# Editing a minibinder against a YtkA-like domain-containing protein

The target is a YtkA-like domain-containing protein from Actinomycetes.

Target sequence: MPLVLSQQLAVAGDSSTTPLPPASTTTQVDGYILTLAGEVMAGAAHTLTVTVSKDGSPVTDLQPYLDTYAHLSAFHEGDLALAHLHPMGATSGAGGGPTLSFEAMLPKAGSWRLFVQFQTAGVLHTAAVTLPVS

Starting binder sequence: GEKEFVDKVVDQAIDMLKQMGFSKKILKNVKKVLKKWAKKQYKKIMKLAKKYDPDAFYLLNTATQVLAQRSKDDPNTFTLGVVLIVKVTPVKNQ

Predicted structure:
């Protein structure tokens, strides 16, 4: 089981505050489209699914990276509270996808920036999407 | 080793922050802070791993996720949220 380490670090910089992009149920990276399904409410465990497609076809050849088909972490807008979403189910030798399921336990309502990292053909991809949590 | 782990953490984080539109000057500051923190995490992980088997070598693989947001209290600083997912694998030296 991989370790999950987190920290908030203060960094010098003179940039202005930037809001997160609007909430969406889809995002894309490197030609892959990721579709999220499931409602997430604060303070309880919910299932969030991620479905991966490319060129209109489901992706079924996700490779494990660090013992899972995708790594999901979410940062709360404003205070950067962290939630790591745990995968549901084990990896297999047959490849992963197109739909991956995650347990989401997000402690606060509002907008969260969710990152989805997954590997295809030896290349790691990171997609980002804003998740609304009620 | 330590350098490889730290470089991977920093490279993954900087790549993400570039996509968010942060300036080169800001990214330089992130790199400095994150290098120091990543070195500290490597040393902590290796100290624990060596207690388990002091004669083993360990391979550390990581996935790094970051988000930066401005501090409301200080317009000249921002907060970097960092997540490291680290797999520690014992290996033999050849």
């Amino acid at each position: 089981m991989p370790l999950v380490l987190s920290q908030q670090l203060a960094v010098a910089g003179d940039s202005s505050t930037t809001p997160l992009p609007p909430a969406s149920t889809t995002t894309q990276v490197d030609g892959y489209i990721l579709t999220l399904a499931g409602e997430v409410m604060a303070g309880a465990a919910h299932t969030l699914t991620v479905t991966v497609s490319k060129d209109g076809s489901p992706v079924t050849d996700l490779q494990p990276y660090l013992d899972t088909y995708a790594h999901l972490s979410a940062f709360h807008e404003g205070d950067l509270a962290l939630a790591h979403l745990h995968p549901m189910g084990a990896t297999s030798g047959a490849g992963g996808g197109p739909t991956l399921s995650f347990e989401a336990m997000l402690p606060k309502a509002g907008s969260w920036r969710l990152f989805v990292q997954f590997q295809t053909a030896g290349v790691l991809h990171t997609a980002a999407v804003t998740l609304p949590v009620s | 080793g330590e350098k490889e782990f730290v470089d991977k953490v920093v490279d993954q984080a900087i790549d993400m922050l570039k996509q968010m539109g942060f300036s080169k000057k800001i990214l330089k500051n992130v790199k400095k802070v994150l290098k120091k923190w990543a070195k500290k995490q490597y040393k902590k992980i290796m100290k624990l791993a060596k207690k388990y088997d002091p004669d083993a070598f360990y391979l550390l693989n990581t996935a790094t996720q970051v988000l930066a947001q401005r501090s409301k209290d200080d317009p000249n600083t921002f907060t970097l949220g960092v997540v490291l997912i680290v797999k520690v694998t014992p290996v033999k030296n050849q």

Every structure and binding outcome here is computed from modeled complexes, not measured.

## K8Y and P75V

Binder Lys8, in the first helix, hydrogen-bonds to target Tyr65, while binder Pro75, in a loop, grazes target Gly13 to Ser15. Placed in the starting sequence, K8Y and P75V leave predicted binding where it was. The hydrogen bond disappears and both new side chains only skim the target, suggesting that the bond contributes little. The starting binder remains the parent sequence.

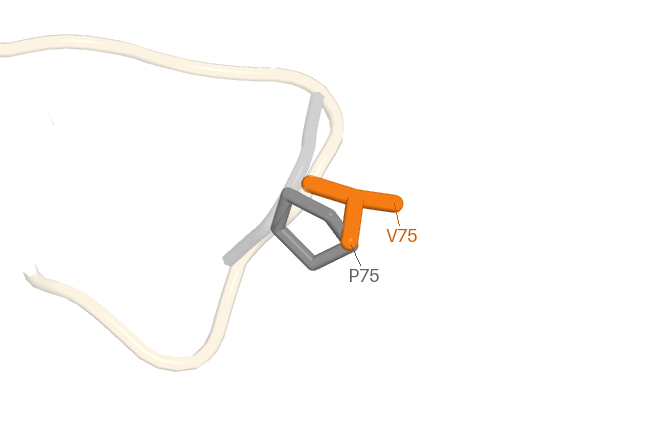
P75V, with the old side chain gray and the new one orange; target residues, blue in these close-ups, are too distant to appear here. Each close-up shows one of several predicted models, with close polar atoms joined by dashes; a bond that most other predictions lack is treated as absent in the text.

## F78I and V83L

In the binder's second strand, Phe78 lies against target Val11 to Gly13, and Val83 against target Phe75 and Leu82. After F78I and V83L, the binder is predicted to bind as before. Ile78 keeps the backbone bond to target Val11 and meets Gly13 and Ser15, while Leu83 shifts to target Val4, Ser73 and His84. The contacts seem to be an even trade, and neither edit is kept.

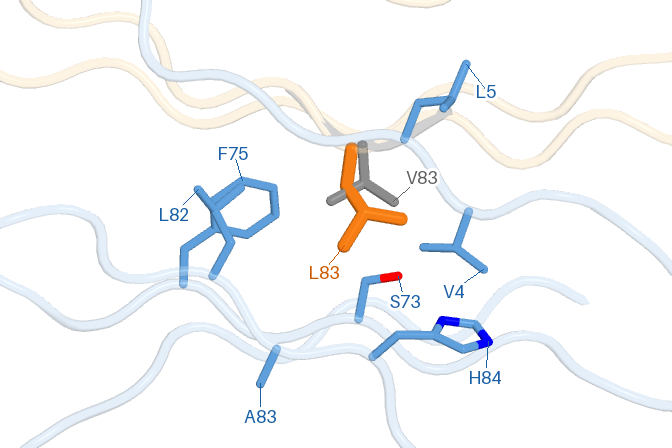
V83L among target Val4, Ser73, Phe75, Leu82 and His84.

## F78I and T79I

Binder Phe78 covers target Val11 to Gly13, and its neighbor Thr79 touches target Gln8 and Leu80. F78I with T79I is worth a look, because it improves predicted binding. Ile78 again meets target Gly13 and Ser15, and Ile79 adds target Ala10 to the threonine's contacts. Isoleucine favors strands and offers more nonpolar surface than threonine. The previous design hints that T79I matters more, though it is not tested alone. Both edits enter the parent sequence.

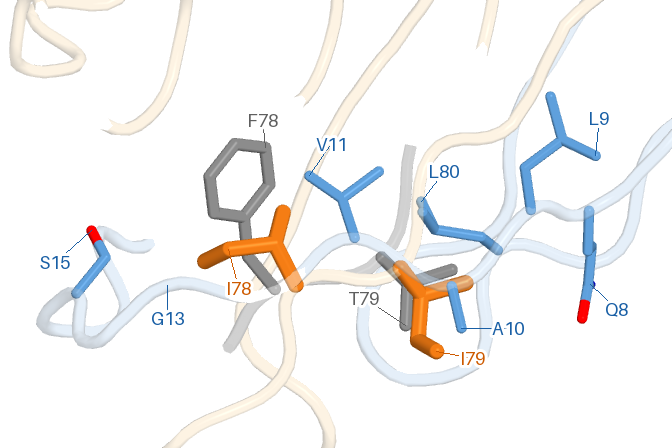
F78I and T79I beside target Gln8 to Val11, Gly13, Ser15 and Leu80.

## W37R and K87A

Binder Trp37, in the second helix, rests on target Gln7 and Leu9. Binder Lys87, in the second strand, touches target Leu66 and forms a salt bridge with Asp67. In the parent sequence, W37R and K87A shift predicted binding sharply for the worse. Arg37 hydrogen-bonds to target Gln7 and still touches Leu9, but Ala87 retains only target Leu66. Losing the aromatic ring, the salt bridge or both could be responsible, and the edits are dropped.

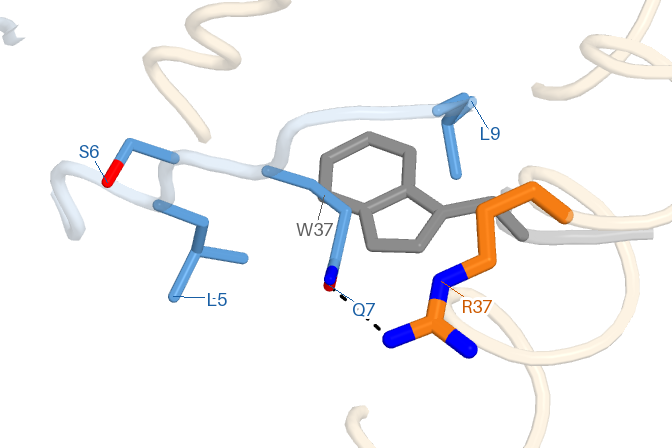
W37R near target Leu5, Ser6, Gln7 and Leu9.

## W37E and V86L

Binder Trp37 covers target Gln7 and Leu9, and binder Val86 pairs its backbone with target Leu3. After W37E and V86L, the model expects looser binding. Leu86 gains side-chain contact with target Leu3 and Leu5, but Glu37 loses target Gln7. A charge beside the target's nonpolar Leu9 may cost more than the leucine adds. The parent sequence stands.

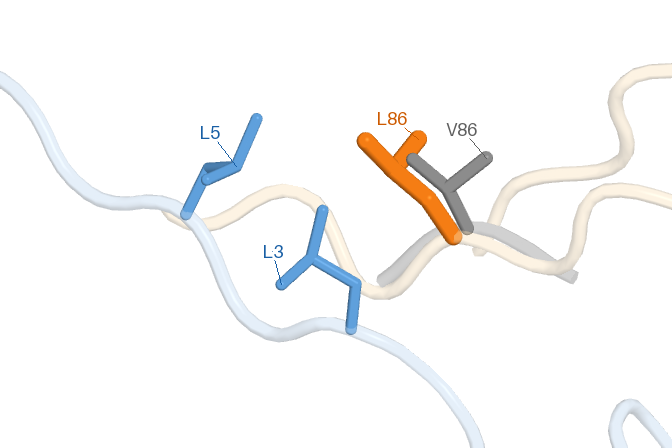
V86L beside target Leu3 and Leu5.

## N61E and I78M

Binder Asn61, in the first strand, brushes target Leu66, and binder Ile78 lies against target Gly13 and Ser15. N61E with I78M is informative because it doesn't move predicted binding. Glu61 settles against target Leu66, and Met78 reproduces the isoleucine's contacts. Position 78 appears to accept several sizable nonpolar side chains. Neither edit is carried forward.

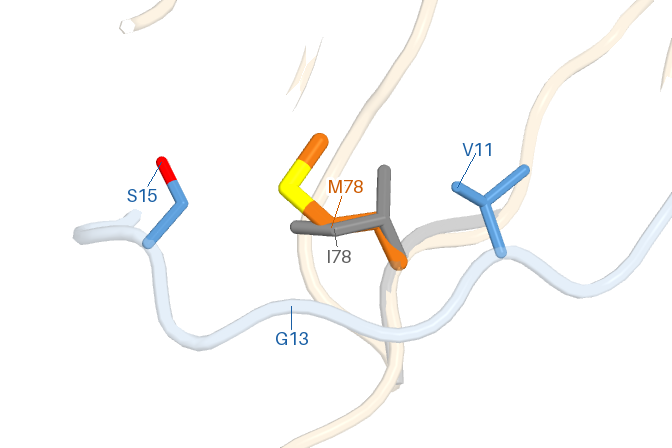
I78M near target Val11, Gly13 and Ser15.

## I78V and I79N

Binder Ile78 meets target Gly13 and Ser15, while binder Ile79 meets target Gln8, Ala10 and Leu80. Placed in the parent sequence, I78V and I79N shift predicted binding unfavorably. Val78 keeps only its backbone bond, and Asn79 hardly reaches the target. Shortening one side chain and making the other polar probably strips away useful packing, and both edits are discarded.

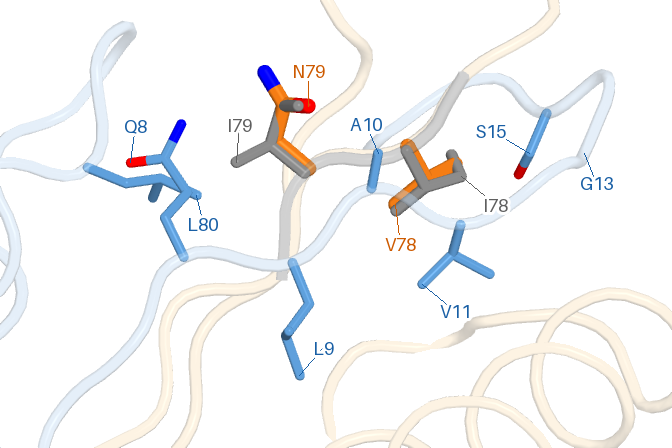
I78V and I79N beside target Gln8 to Val11, Gly13, Ser15 and Leu80.

## A63E and Q69F

In the binder's first strand, Ala63 grazes target Tyr65, Leu66 and Gln117, while Gln69 touches target Leu80 and hydrogen-bonds to the backbone of Gly78. After A63E and Q69F, the binder is expected to bind far more loosely. Glu63 bonds to target Gln117, and Phe69 spreads over target Leu20, Glu77, Gly78 and Leu80. However, hydrogen bonds from binder Thr64, Gln65 and position 69 disappear, so the larger side chains may unsettle the strand. Neither is kept.

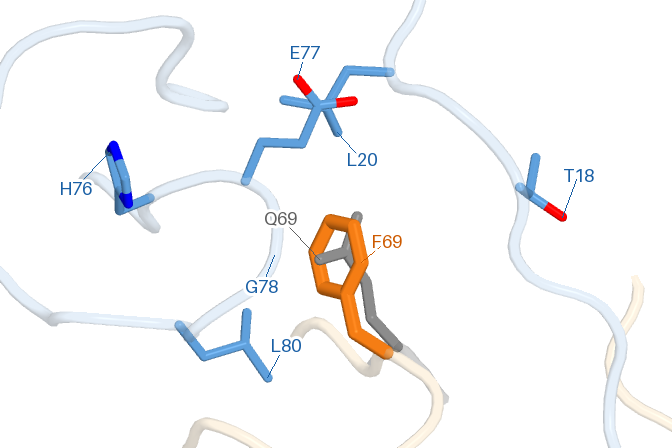
Q69F near target Leu20, Glu77, Gly78 and Leu80.

## L67E and V86Y

Binder Leu67, in the first strand, nestles among target Phe75, Leu80, Arg113 and Phe115, and binder Val86 makes a backbone bond to target Leu3. L67E with V86Y deserves attention because it impairs predicted binding. Glu67 forms a salt bridge with target Arg113 but loses Phe115, while Tyr86 leans on target Leu3. A salt bridge may not repay the cost of putting a charge in a mostly nonpolar patch. The parent sequence is unchanged.

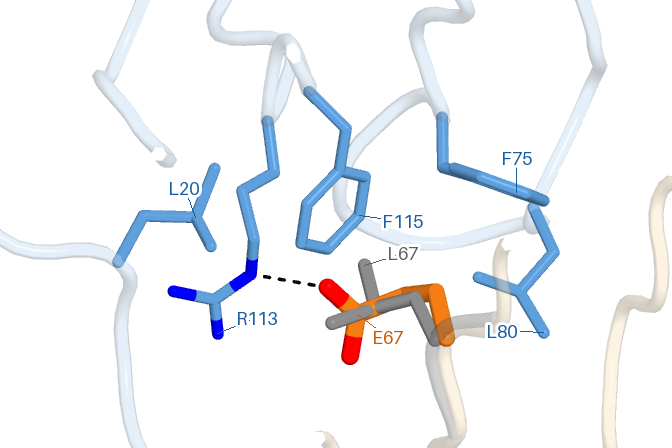
L67E among target Phe75, Leu80, Arg113 and Phe115.

## T77S and L84G

In the binder's second strand, Thr77 touches target Ala10 and Leu84 touches target Leu5. Introduced into the parent sequence, T77S and L84G weaken predicted binding. Both positions keep their backbone bonds, and Ser77 gains a hydrogen bond to the backbone of target Val11, but both nonpolar contacts vanish. Glycine's flexibility may also loosen the strand. The edits are dropped.

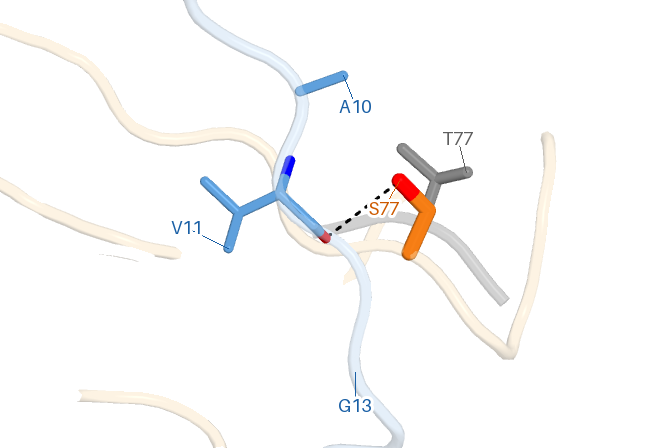
T77S beside target Ala10, Val11 and Gly13.

## V33L and L84F

Binder Val33, in the second helix, sits on target Leu9 and Val11, and binder Leu84 on target Leu5. After V33L and L84F, the binder likely binds much more loosely in the model. Leu33 only skims the target, Phe84 loses side-chain contact with target Leu5, and binder Trp37 comes away from target Leu9. The extra bulk may disturb how the helix seats, so larger need not mean closer. Neither edit is retained.

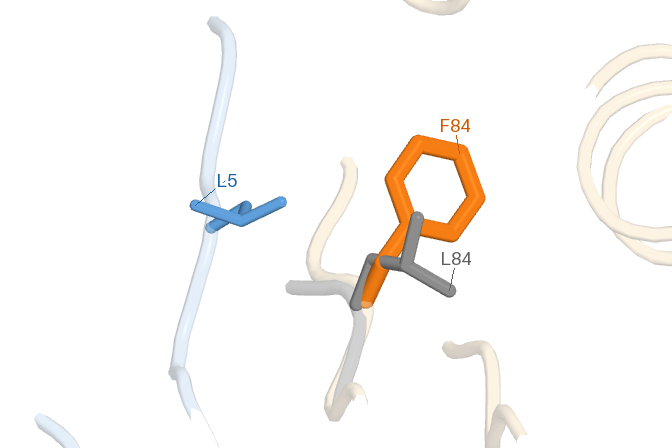
L84F beside target Leu5.

## Q12M and L84I

Binder Gln12, in the first helix, brushes target Leu124, and binder Leu84 lies against target Leu5. Q12M with L84I is worth a look, because predicted binding doesn't move. Met12 finds no lasting partner, while Ile84 preserves both the backbone bond and the packing with target Leu5. An aliphatic side chain of leucine's size seems sufficient here. The parent sequence stays.

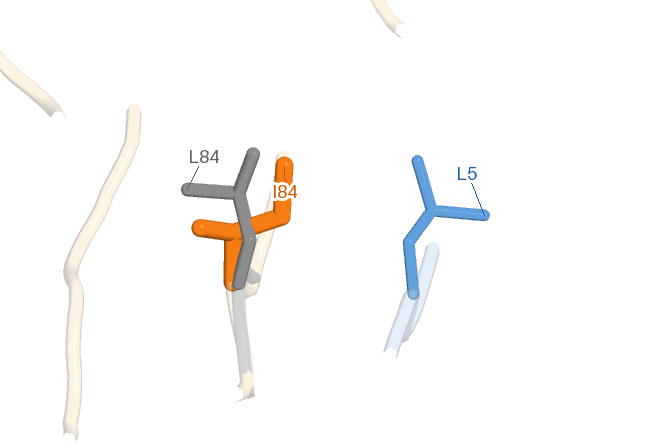
L84I beside target Leu5.

## A68V and L84A

Binder Ala68, in the first strand, grazes target Leu80, while binder Leu84 touches target Leu5. Placed in the parent sequence, A68V and L84A shift computed binding unfavorably. Val68 makes no stable target contact, and Ala84 keeps only the backbone bond. Although each came with another edit, glycine, phenylalanine and alanine at position 84 all lose packing with target Leu5 and accompany poorer predictions, suggesting that this contact matters. Both edits are discarded.

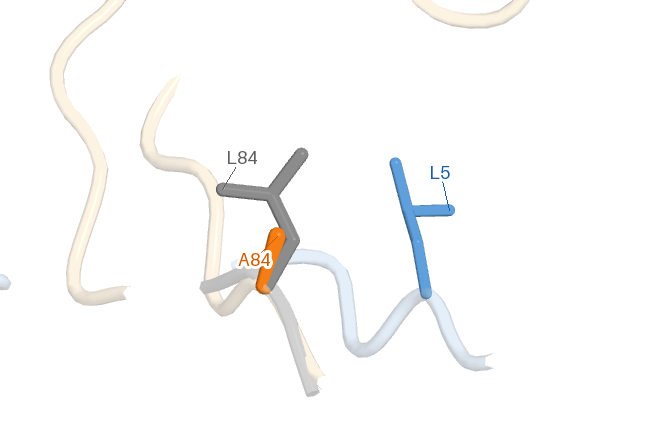
L84A beside target Leu5.

## K8Q and L80K

Binder Lys8 hydrogen-bonds to target Tyr65. Binder Leu80, in the second strand, meets target Leu9 through both backbone and side chain. After K8Q and L80K, the binder is predicted to bind far more loosely. The model cannot place it reliably, so no new contacts can be read. Since replacing Lys8 was tolerated earlier, the charge at position 80, beside nonpolar target residues, is the likelier cause. Neither edit is kept.

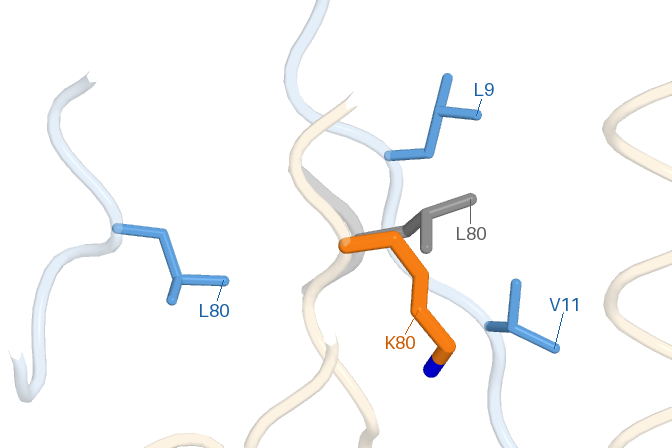
L80K near target Leu9, Val11 and Leu80.

## Q65D and L80W

Binder Gln65, in the first strand, hydrogen-bonds to target His71, Ser73 and Gln117 and lies against Phe75 and Phe115. Binder Leu80 rests on target Leu9. Q65D with L80W is instructive because it greatly impairs predicted binding. The shorter, charged Asp65 retains only target Phe115 and Gln117. Trp80 touches target Leu9 and Val11, but binder Trp37 loses target Leu9, possibly through crowding. Either edit could be at fault, and both are dropped.

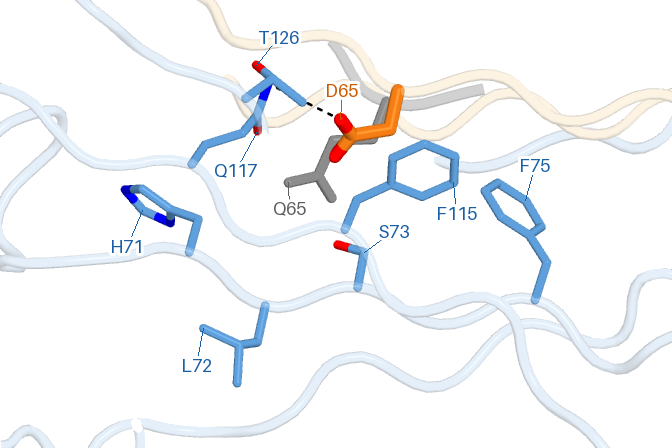
Q65D among target His71, Ser73, Phe75, Phe115 and Gln117.

## L34Q and L80I

Binder Leu34, in the second helix, grazes target Leu9, which binder Leu80 contacts closely. In the parent sequence, L34Q and L80I shift predicted binding strongly for the worse. Gln34 still only grazes that leucine, and Ile80 keeps its backbone bond while its side chain moves to target Val11. These small changes do not explain so large a drop; a polar residue at position 34 might disturb the binder's own core. The parent sequence stands.

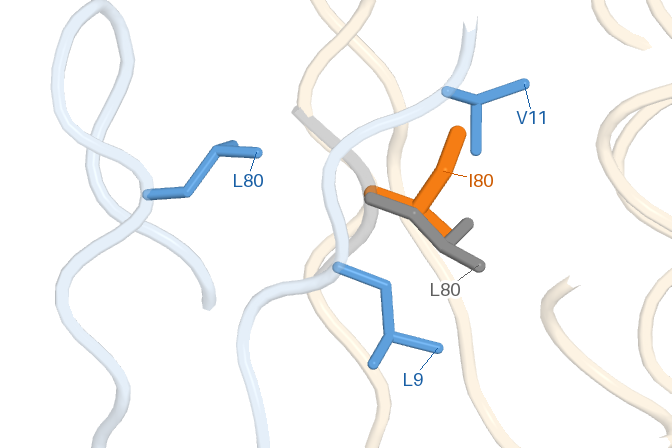
L80I near target Leu9, Val11 and Leu80.

## Q12R and V83A

Binder Gln12 brushes target Leu124, and binder Val83 touches target Ser73 and Phe75. After Q12R and V83A, the binder is predicted to bind tighter. The long Arg12 reaches a hydrogen bond with target Thr126, and Ala83 sits against target Leu82. The new bond may help, as may the smaller side chain, but their effects cannot be separated. Binder Thr64 and Gln65 lose hydrogen bonds here too, so those losses need not explain the earlier declines. Both edits join the parent sequence.

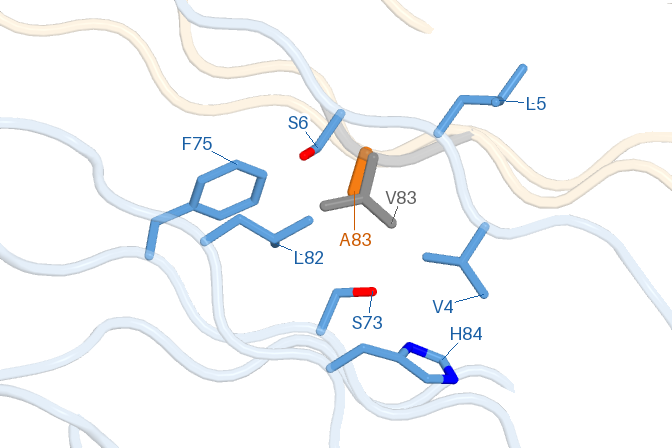
V83A near target Ser73, Phe75, Leu82 and His84.

## W37F and Q69E

Binder Trp37 lies on target Gln7 and Leu9, while binder Gln69 bonds to the backbone of target Gly78 and touches Leu80. W37F with Q69E merits a look, because it impairs predicted binding. Both new residues keep those partners, and Glu69 presses closer to target Gly78, so the contacts do not explain the decline. The smaller ring may cover less surface, or the new charge may sit poorly near target Glu77 and Asp79. Neither edit is kept.

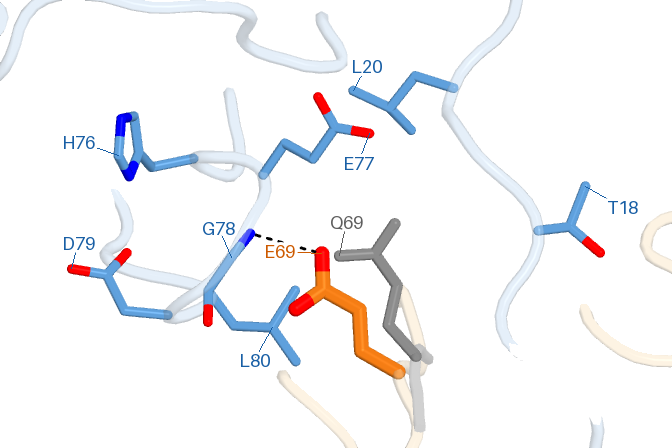
Q69E near target Glu77, Gly78, Asp79 and Leu80.

## Q69E and R70Q

Binder Gln69 meets target Gly78 and Leu80, and its neighbor Arg70 skims target Ser15 to Thr17. Placed in the parent sequence, Q69E and R70Q leave predicted binding about where it was. Glu69 keeps its hydrogen bond, while Gln70 touches target Ser15 and Ser16 and makes a backbone bond to Thr17. This points to W37F as the previous design's problem, unless R70Q offsets a cost of Q69E. The edits are not adopted.

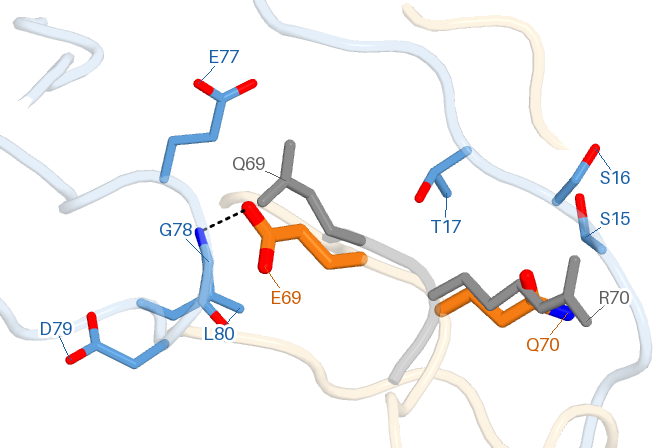
Q69E and R70Q beside target Ser15 to Thr17, Gly78 and Leu80.

## The resulting binder

The best design carries Q12R, F78I, T79I and V83A. Its modeled interface is confident, and its predicted binding is far better than that of the starting binder.

Final sequence: GEKEFVDKVVDRAIDMLKQMGFSKKILKNVKKVLKKWAKKQYKKIMKLAKKYDPDAFYLLNTATQVLAQRSKDDPNTIILGVALIVKVTPVKNQ

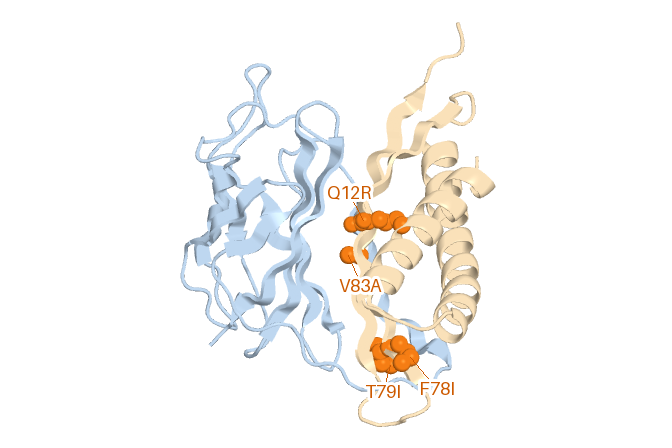
The final complex, with the target pale blue, the binder pale orange and the side chains that differ from the start as orange spheres.

## What this target wants from a binder

The predictions favor a binder strand, residues 77 to 86, that pairs its backbone with the target from Leu3 to Gly13 and adds well-fitted nonpolar side chains. They favor a sizable nonpolar residue at binder position 78, isoleucine at 79, leucine at 80, and leucine or isoleucine at 84. Alanine suffices at 83. From the binder's second helix, Val33 and Trp37 cover the same target strand around Leu9, and every design that replaces either fares worse.

Elsewhere, the favored design sets binder Met16, Met20, Gln65 and Leu67 against target Phe115, and binder Ile85 against target Leu66, His71 and His84. Its polar contacts include binder Arg12 with target Thr126, binder Gln69 with target Gly78, and binder Lys87 with target Asp67.

Because edits came in pairs, advice about any single position is an inference. With that caution, the predictions favor avoiding charges at binder positions 37, 65, 67 and 80, added bulk at 33, 69 and 80, and tiny or aromatic residues at 84. A new hydrogen bond or salt bridge does not appear to make up for lost nonpolar fit.